# Substitutions in a nanobody against a bacterial AraC/XylS-type helix-turn-helix protein

The target is a bacterial HTH araC/xylS-type domain-containing protein, and the sequence used here may be one domain of it. The binder is a nanobody. Every structure and binding outcome below comes from computation, and none has been measured.

Target sequence: MQAHLDTDLSLDDLAQQVGMSTYHFSRLFKQSTGESPNQYVVRLRIEAAKRLLRETDLGVLEVASSVGYNSPSHLATQFKPLTGVTPSAYRHTR

Starting nanobody: QVQLQESGGGLVQAGGSLRLSCAASEHLLNLLLLGWFRQAPGKEREFVAAILWDGAATYYADSVKGRFTISRDNAKRTQYLQMSSLKPEDTAVYYCAARALAYTSSRRDGFNYWGQGTQVTVSS

Folding the sequences together gives this model.
Amino acid sequence: MQAHLDTDLSLDDLAQQVGMSTYHFSRLFKQSTGESPNQYVVRLRIEAAKRLLRETDLGVLEVASSVGYNSPSHLATQFKPLTGVTPSAYRHTR
Amino acid sequence: QVQLQESGGGLVQAGGSLRLSCAASEHLLNLLLLGWFRQAPGKEREFVAAILWDGAATYYADSVKGRFTISRDNAKRTQYLQMSSLKPEDTAVYYCAARALAYTSSRRDGFNYWGQGTQVTVSS
């Protein structure tokens, strides 16, 4: 299975980095984390975005790119279901 | 900028143990994967071990499985490679590395940040 983790990050690329077949990497990944690679990466990206929104004054565009999204709207689409609010609202309530 | 610094290398007898440490110069907010690579004289750099940023999974090269253990301490921003049952063929410069979640950045072997390396020499 080839998972699209946004632009330059793919399941094949991750597997190659650790010297494994895509099949073995994916199997161990799911067995170890309990999530699909996409779900796991989204969760990590959103946690990193929350920290950047709380701890820095980076604009939402820069936050998005820093955590691997190619636009603020893409970040917002993933952020709101997990946090309940938009990135801008999250920063405002800190 | 982010810098990774290895320590703990040195000379050890075959069958012995060493623990390598890798510390980051600043807090890294957007990482996915932490790893160790090694390069012996005249050989290409090879993967040794990796751990997901939150510790949920580890990966090892077949040549080190059962002998090496990767771990991390998020509070100290430090990762470790515990090496046991060392063999002369484990002699190499060991590099720590980190893969960022970042959209774009310069990478070597798929990792964005690299340490300067620490020598491990296993004598027979």

Residues are numbered sequentially along each chain, not by an antibody scheme. In the starting model, all three CDR loops meet a mostly helical surface. In CDR1, Leu29 rests on the target's Arg51 and Leu52, Asn30 hydrogen-bonds to the backbone of target Ser66, and Leu32 lies against target Leu14 and Tyr40. In CDR2, Leu52 contacts the target's Phe29 and Tyr40, Asp54 forms a salt bridge with target Arg43, and Tyr59 covers target Val18, Met20, Phe25 and Leu28.

CDR3 sets Leu101 against the target's Leu44, Arg45 and Val67, pairs Arg107 with target Asp13, and rests Phe111 on target Gln17. Framework Phe47 adds a contact with target Val18. Each variant is built from the best design so far, called the incumbent, and compared with it.

1. Asp54 to Arg in CDR2, together with Phe111 to His in CDR3, is predicted to be harmful. Asp54 normally pairs with the target's Arg43 and hydrogen-bonds to its Tyr40, while Phe111 leans on target Gln17. The variant has no reliably modelled pose, but replacing an attraction with two neighbouring positive charges is a plausible cost. The starting design remains the incumbent.

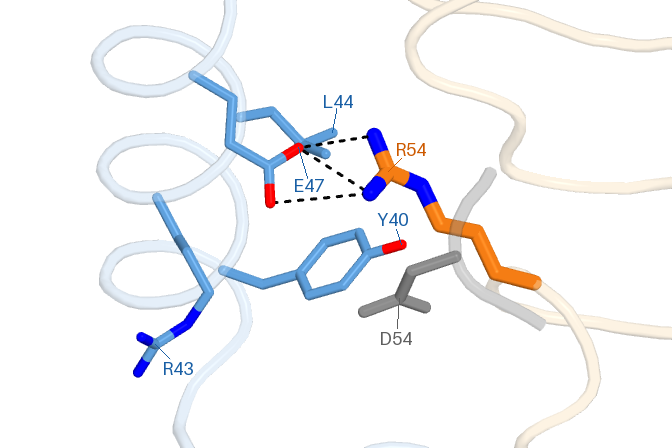
Asp54 to Arg near target Tyr40, Arg43 and Glu47, with the old side chain in gray, the new one in orange and target residues in blue. Throughout, dashed lines are the polar contacts of just the one model drawn; some don't hold up in repeat predictions, and the text doesn't count them.

2. With Leu101 to Met and Arg108 to Gly, both in CDR3, predicted affinity decreases. Leu101 sits among the target's Leu44, Arg45 and Val67, whereas Arg108 has no consistent partner. Methionine keeps the hydrophobic character, and glycine gives the backbone more freedom. The new pose is uncertain, and the contacts do not explain the decline.

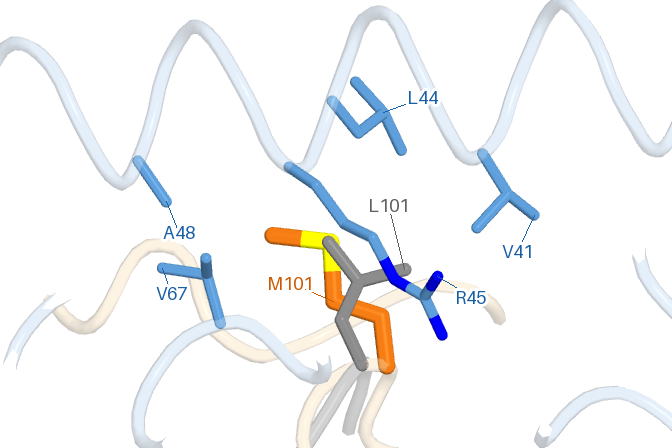
Leu101 to Met beside target Leu44, Arg45, Ala48 and Val67.

3. Asn30 to Glu in CDR1, with Leu101 to Met and Asp109 to Ser in CDR3, is expected to give a weaker binder. Glutamate cannot donate a side-chain hydrogen bond, so Asn30's link to the backbone of target Ser66 may be lost. Asp109 only grazes target Gln17, and position 101 changes as before. Without a dependable pose, the three effects cannot be separated.

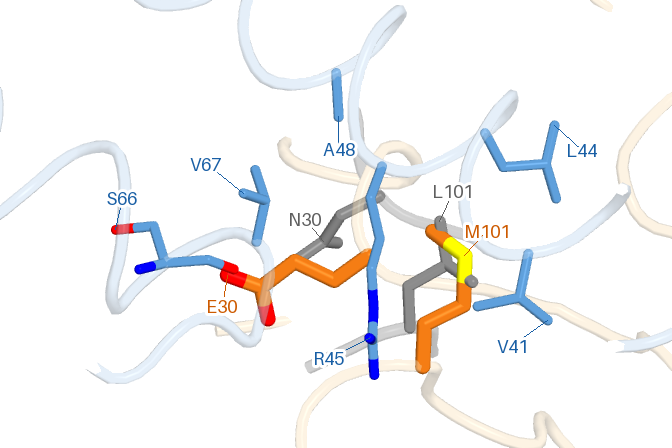
Leu101 to Met and Asn30 to Glu, with target Leu44, Ala48, Ser66 and Val67.

4. For Ala56 to Phe in CDR2 and Leu101 to Ile in CDR3, the predicted effect is negative. Ala56 just reaches the target's Ser32 and Thr33, where a phenyl ring may lack room. Isoleucine branches closer to the backbone than leucine and could fit differently against target Leu44 and Val67. Both ideas are tentative, since the variant cannot be placed with confidence.

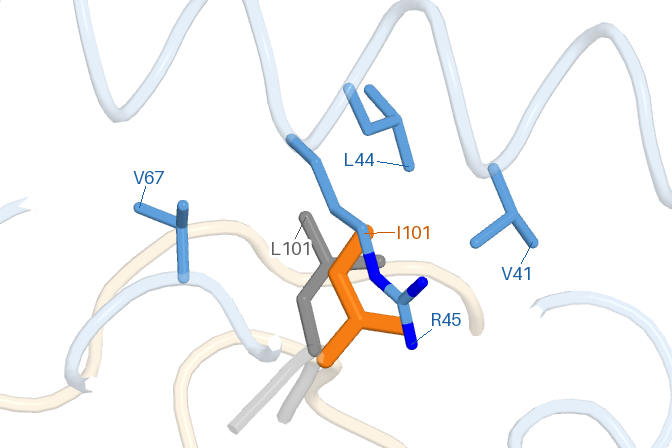
Leu101 to Ile among target Val41, Leu44, Arg45 and Val67.

5. With Ala102 to Asn and Gly110 to Ser in CDR3, predicted affinity increases greatly. Where Ala102 only brushes the surface, Asn102 lies against target Ser66 and hydrogen-bonds to the backbone of target Ser65 and Ser66. Ser110 extends glycine's faint contact with target Gln17 to the nearby Asp13 and Leu14. Elsewhere, framework Phe37 meets target Gln17, and a hydrogen bond from binder Ser105 replaces Arg107's salt bridge to target Asp13. The two polar side chains may together seat the loop better. This variant becomes the incumbent.

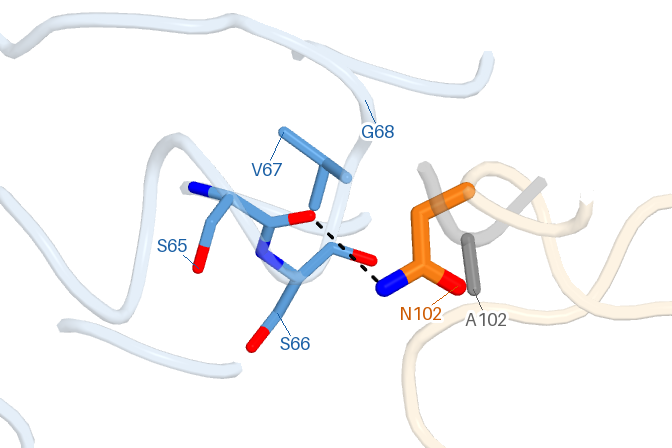
Ala102 to Asn alongside target Ser65, Ser66, Val67 and Gly68.

6. Leu101 to Met and Arg108 to Gly, repeated on the new incumbent, are predicted to be helpful. Met101 keeps leucine's partners, reaches target Ala48 as well, and forms a backbone hydrogen bond to target Arg45. The Gly108 backbone bonds to target Gln17, which arginine hardly reaches. CDR1 also shifts: Leu32 gains the target's Val41 and Leu44 and a bond to its Tyr40, while binder Leu29 and Asn30 lose their hydrogen bonds. The same pair is unfavorable in variant 2, so its value appears to depend on the surrounding loop. Both substitutions are carried forward.

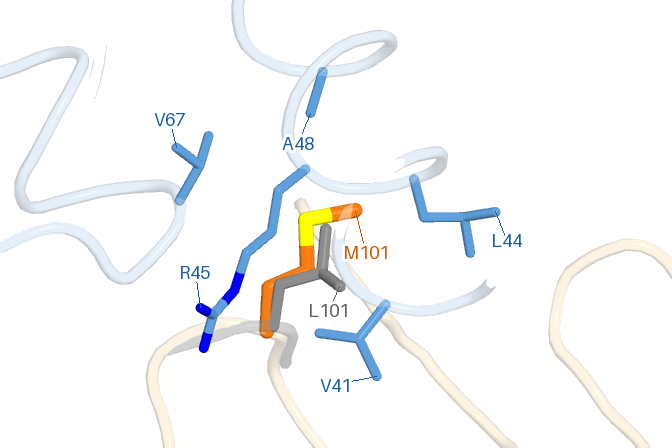
Leu101 to Met with target Val41, Leu44, Arg45, Ala48 and Val67.

7. Tyr59 to Met in CDR2, with Arg99 to His and Asp109 to Arg in CDR3, is predicted to be very harmful. In the incumbent, Tyr59 covers the target's Leu14, Val18 and Phe25, Arg99 bonds to the backbone of target Ser10 and touches its Leu11, and Asp109 skims target Asp13. No trustworthy pose emerges. Methionine may cover less than the aromatic ring does, and histidine may fall short of arginine's partners.

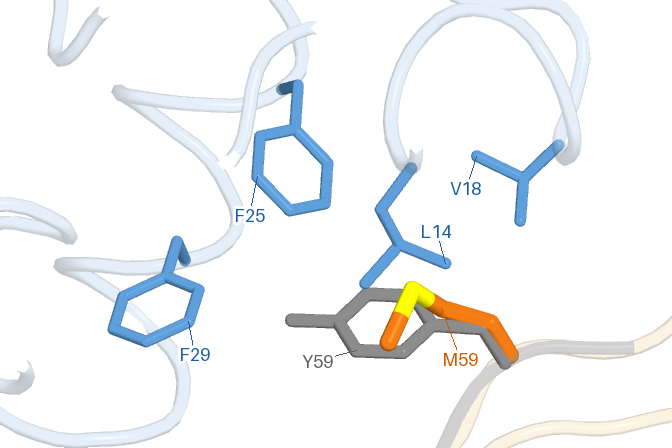
Tyr59 to Met, laid onto the incumbent's pose, near target Leu14, Val18 and Phe25.

8. The CDR3 substitutions Met101 to Asp, Asn102 to His and Ser105 to Asn have a strongly negative predicted effect. Aspartate brings a charge to a largely hydrophobic site formed by the target's Leu44, Ala48 and Val67, which is probably costly even with target Arg45 nearby. The other changes risk the hydrogen bonds to target Ser65, Ser66 and Asp13. The variant's own contacts remain unresolved.

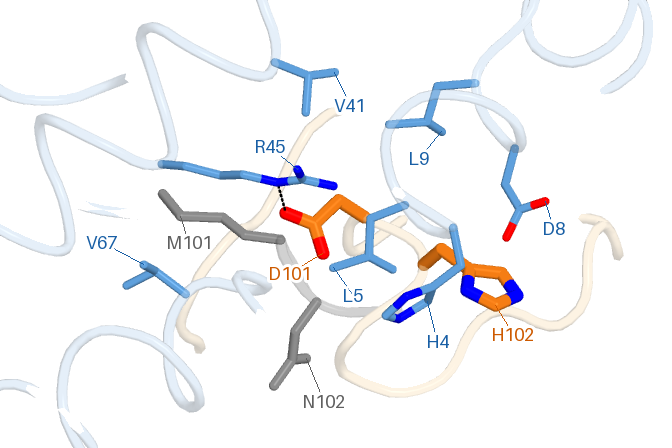
Met101 to Asp and Asn102 to His, with target residues including Asp8, Val41, Arg45 and Val67.

9. A variant with Leu32 to Val in CDR1, plus Gly108 to Asn and Phe111 to Asn in CDR3, is expected to be a much weaker binder. Leu32 spans the target's Tyr40, Val41 and Leu44, a reach that valine may lack. Asparagine could restrict the backbone shape that lets Gly108 bond to target Gln17, while Phe111 has only a glancing contact to lose. There is no firm pose against which to check these inferences.

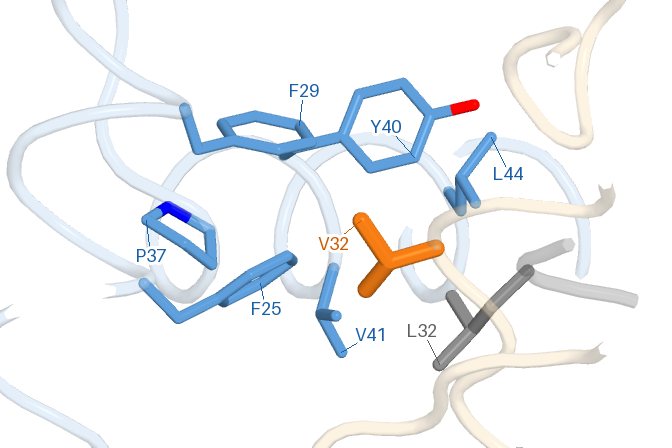
Leu32 to Val near target Phe29, Tyr40, Val41 and Leu44.

10. After Leu33 to Ser in CDR1, Ala57 to Val in CDR2 and Ser105 to Thr in CDR3, predicted affinity decreases sharply. Serine probably gives up Leu33's hydrophobic contact with target Leu14. The other substitutions add branching where Ala57 grazes target Ser32 and Thr33 and where Ser105 bonds to target Asp13. The placement is unreliable, and any of the three could contribute.

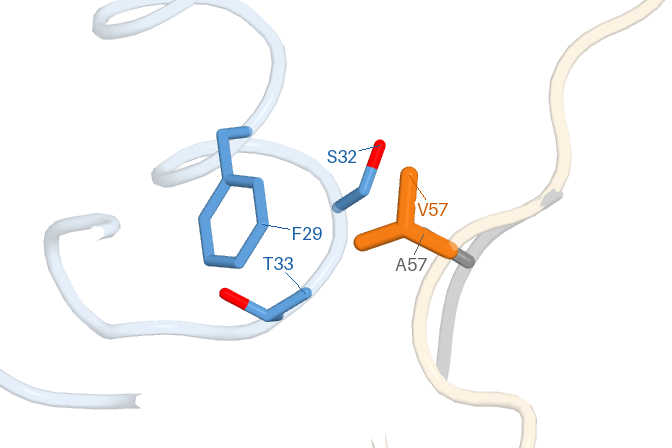
Ala57 to Val, superimposed on the incumbent's pose, beside target Phe29, Ser32 and Thr33.

11. Leu33 to Trp in CDR1, with Asn102 to Ala and Asp109 to Gln in CDR3, is expected to give a stronger binder. The broad indole of Trp33 keeps target Leu14 and adds its Ser10 and Leu11. Gln109 removes a negative charge near target Asp13 and bonds through its backbone to target Ser10. Ala102 loses asparagine's hydrogen bonds but still touches target Ser66, so those bonds seem dispensable here. Binder Tyr103 gains a backbone bond with target Ser65, and binder Arg99 gains a salt bridge with target Asp6. The credit belongs to the combination, which becomes the incumbent.

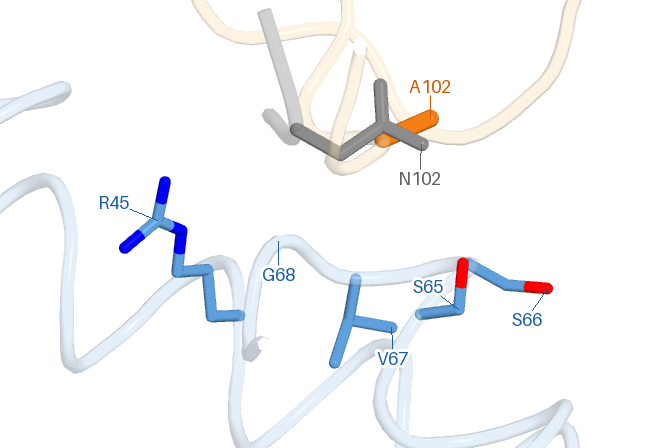
Asn102 to Ala next to target Ser65, Ser66, Val67 and Gly68.

12. For Leu32 to Tyr in CDR1, with Arg99 to Leu and Tyr103 to Ser in CDR3, the predicted effect is strongly negative. Leucine cannot reproduce Arg99's polar bonds to the target's Asp6 and Ser10. Serine lacks the ring that Tyr103 lays across target Gly68, Tyr69 and Asn70, and tyrosine may crowd Leu32's site on target Val41 and Leu44. These explanations rest on the incumbent, because the variant finds no convincing pose.

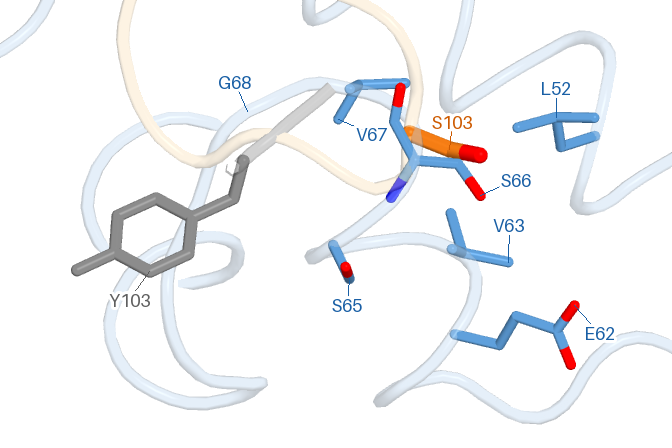
Tyr103 to Ser, laid onto the incumbent's pose, near target Ser65, Ser66 and Gly68.

13. Asp54 to Ser and Tyr59 to His, both in CDR2, are predicted to be very harmful. Serine would relieve Asp54's closeness to the like-charged target Glu35, but would also forfeit the salt bridge with target Arg43. Histidine offers a smaller, more polar ring to the target's Val18 and Phe25. The new contacts are unknown, though the losses plausibly outweigh any relief.

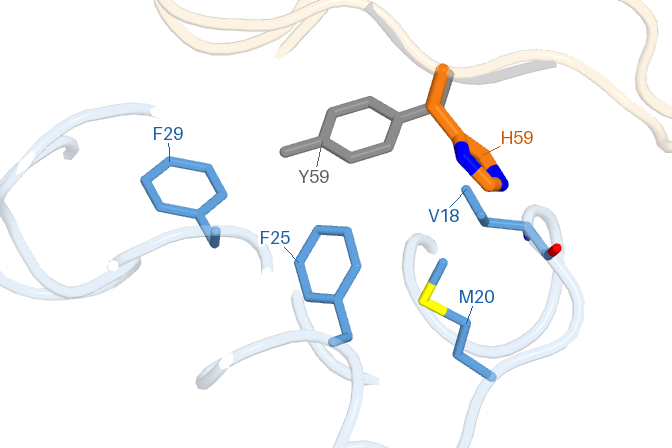
Tyr59 to His, overlaid on the incumbent's pose, with target Val18, Met20 and Phe25.

14. With Leu52 to Ser and Tyr59 to Asn in CDR2, predicted affinity decreases steeply. The binder's Leu52 lies against target Phe29 and Tyr40, and its Tyr59 against target Val18 and Phe25. Small polar replacements would probably leave this hydrophobic surface poorly covered, although the model settles on no clear arrangement.

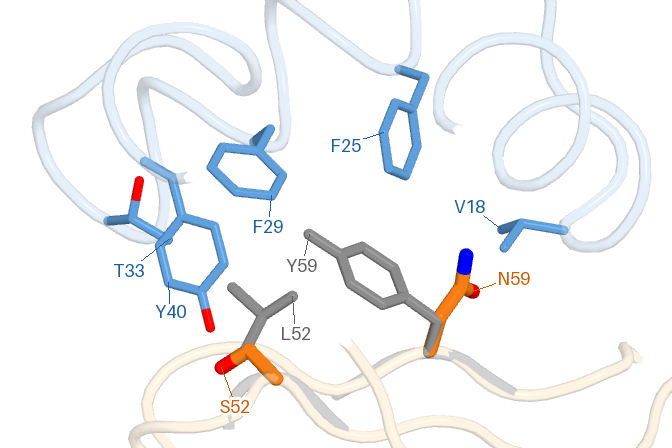
Tyr59 to Asn and Leu52 to Ser, laid onto the incumbent's pose, near target Val18, Phe25, Phe29 and Tyr40.

15. Combining Leu32 to Met in CDR1 with Asp54 to Asn and Tyr59 to Val in CDR2 is expected to yield a far weaker binder. Asparagine keeps aspartate's size but lacks the charge that attracts target Arg43. Valine is hydrophobic but may be too short for target Val18 and Phe25, and methionine changes the shape presented to target Val41 and Leu44. With the pose in doubt, no single cause can be assigned.

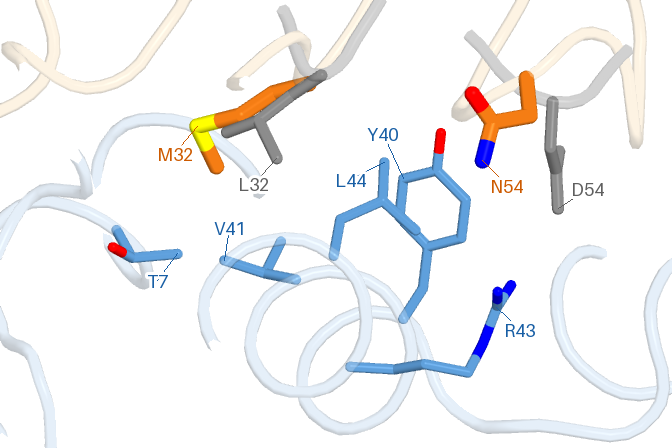
Leu32 to Met and Asp54 to Asn, superimposed on the incumbent's pose, with target Tyr40, Val41, Arg43 and Leu44.

16. Asn30 to Ser in CDR1 and Leu52 to Ala in CDR2 have a large negative predicted effect. Both shorten a side chain that touches the target: Asn30 now rests on target Ala48, and binder Leu52 on target Phe29 and Tyr40. The variant's placement is uncertain. Taken with variant 14, it suggests that position 52 needs hydrophobic bulk, though neither variant changes that position alone.

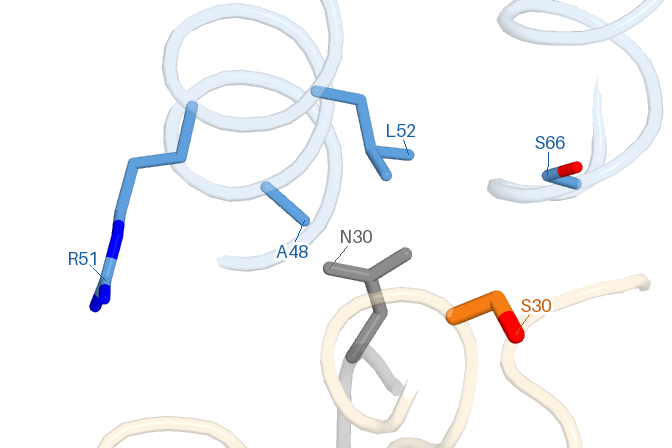
Asn30 to Ser near target Ala48, Arg51, Leu52 and Ser66.

17. Trp33 to Ala in CDR1, with Gln109 to Glu in CDR3, is predicted to be very harmful. Ala33 makes no lasting contact where tryptophan covers the target's Ser10, Leu11 and Leu14. Glu109 loses the backbone bond to target Ser10 and lightly touches the like-charged target Asp13. Binder Arg99 also loses its bonds to target Asp6 and Ser10, as does binder Tyr103 its bond to target Ser65. Lost packing and charge repulsion may together loosen this side of the interface. The incumbent stands.

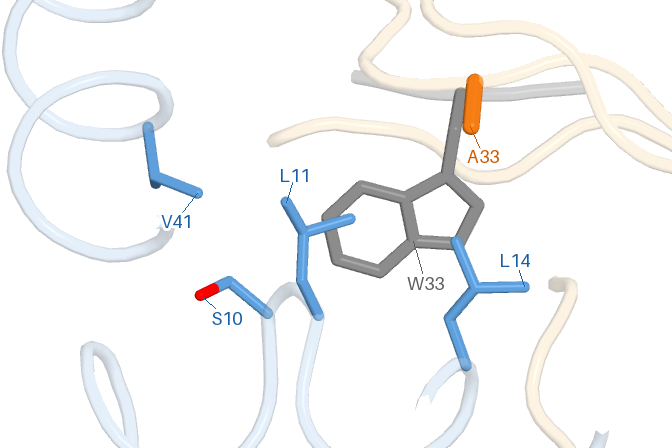
Trp33 to Ala beside target Ser10, Leu11, Leu14 and Val41.

The best design overall is variant 11, which has a confidently modelled interface and is expected to be a much stronger binder than the start. It carries Leu33 to Trp, Leu101 to Met, Arg108 to Gly, Asp109 to Gln and Gly110 to Ser, with position 102 back at alanine.

Final nanobody: QVQLQESGGGLVQAGGSLRLSCAASEHLLNLLWLGWFRQAPGKEREFVAAILWDGAATYYADSVKGRFTISRDNAKRTQYLQMSSLKPEDTAVYYCAARAMAYTSSRGQSFNYWGQGTQVTVSS

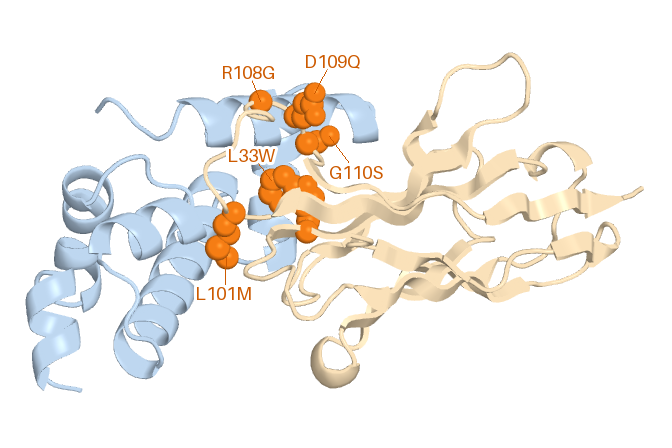
The whole final complex, with the target in pale blue, the binder in pale orange and side chains that differ from the start as orange spheres.

Against this target, the predictions favor broad hydrophobic coverage of the helices, although every variant changes several residues and each positional preference is an inference. A large aromatic at binder position 33 suits target Leu11 and Leu14. Leucines at binder positions 32 and 52 fit target Val41 and Leu44 and target Phe29 and Tyr40, respectively, while binder Tyr59 covers target Val18 and Phe25. In a suitable CDR3, Met101 reaches target Leu44, Ala48 and Val67, and Tyr103 lies along the adjoining target loop.

Around these contacts, the predictions favor complementary polar groups: binder Asp54 opposite target Arg43, binder Arg99 opposite target Asp6, and binder Ser110 hydrogen-bonded to target Asp13, preceded by a flexible Gly108 and a neutral Gln109. They disfavor combinations that shrink the hydrophobic side chains, remove either salt bridge, or put an acid at binder position 101 or 109. They also favor retesting a rejected substitution once its loop has changed, since the same pair can lower predicted affinity in one background and raise it in another.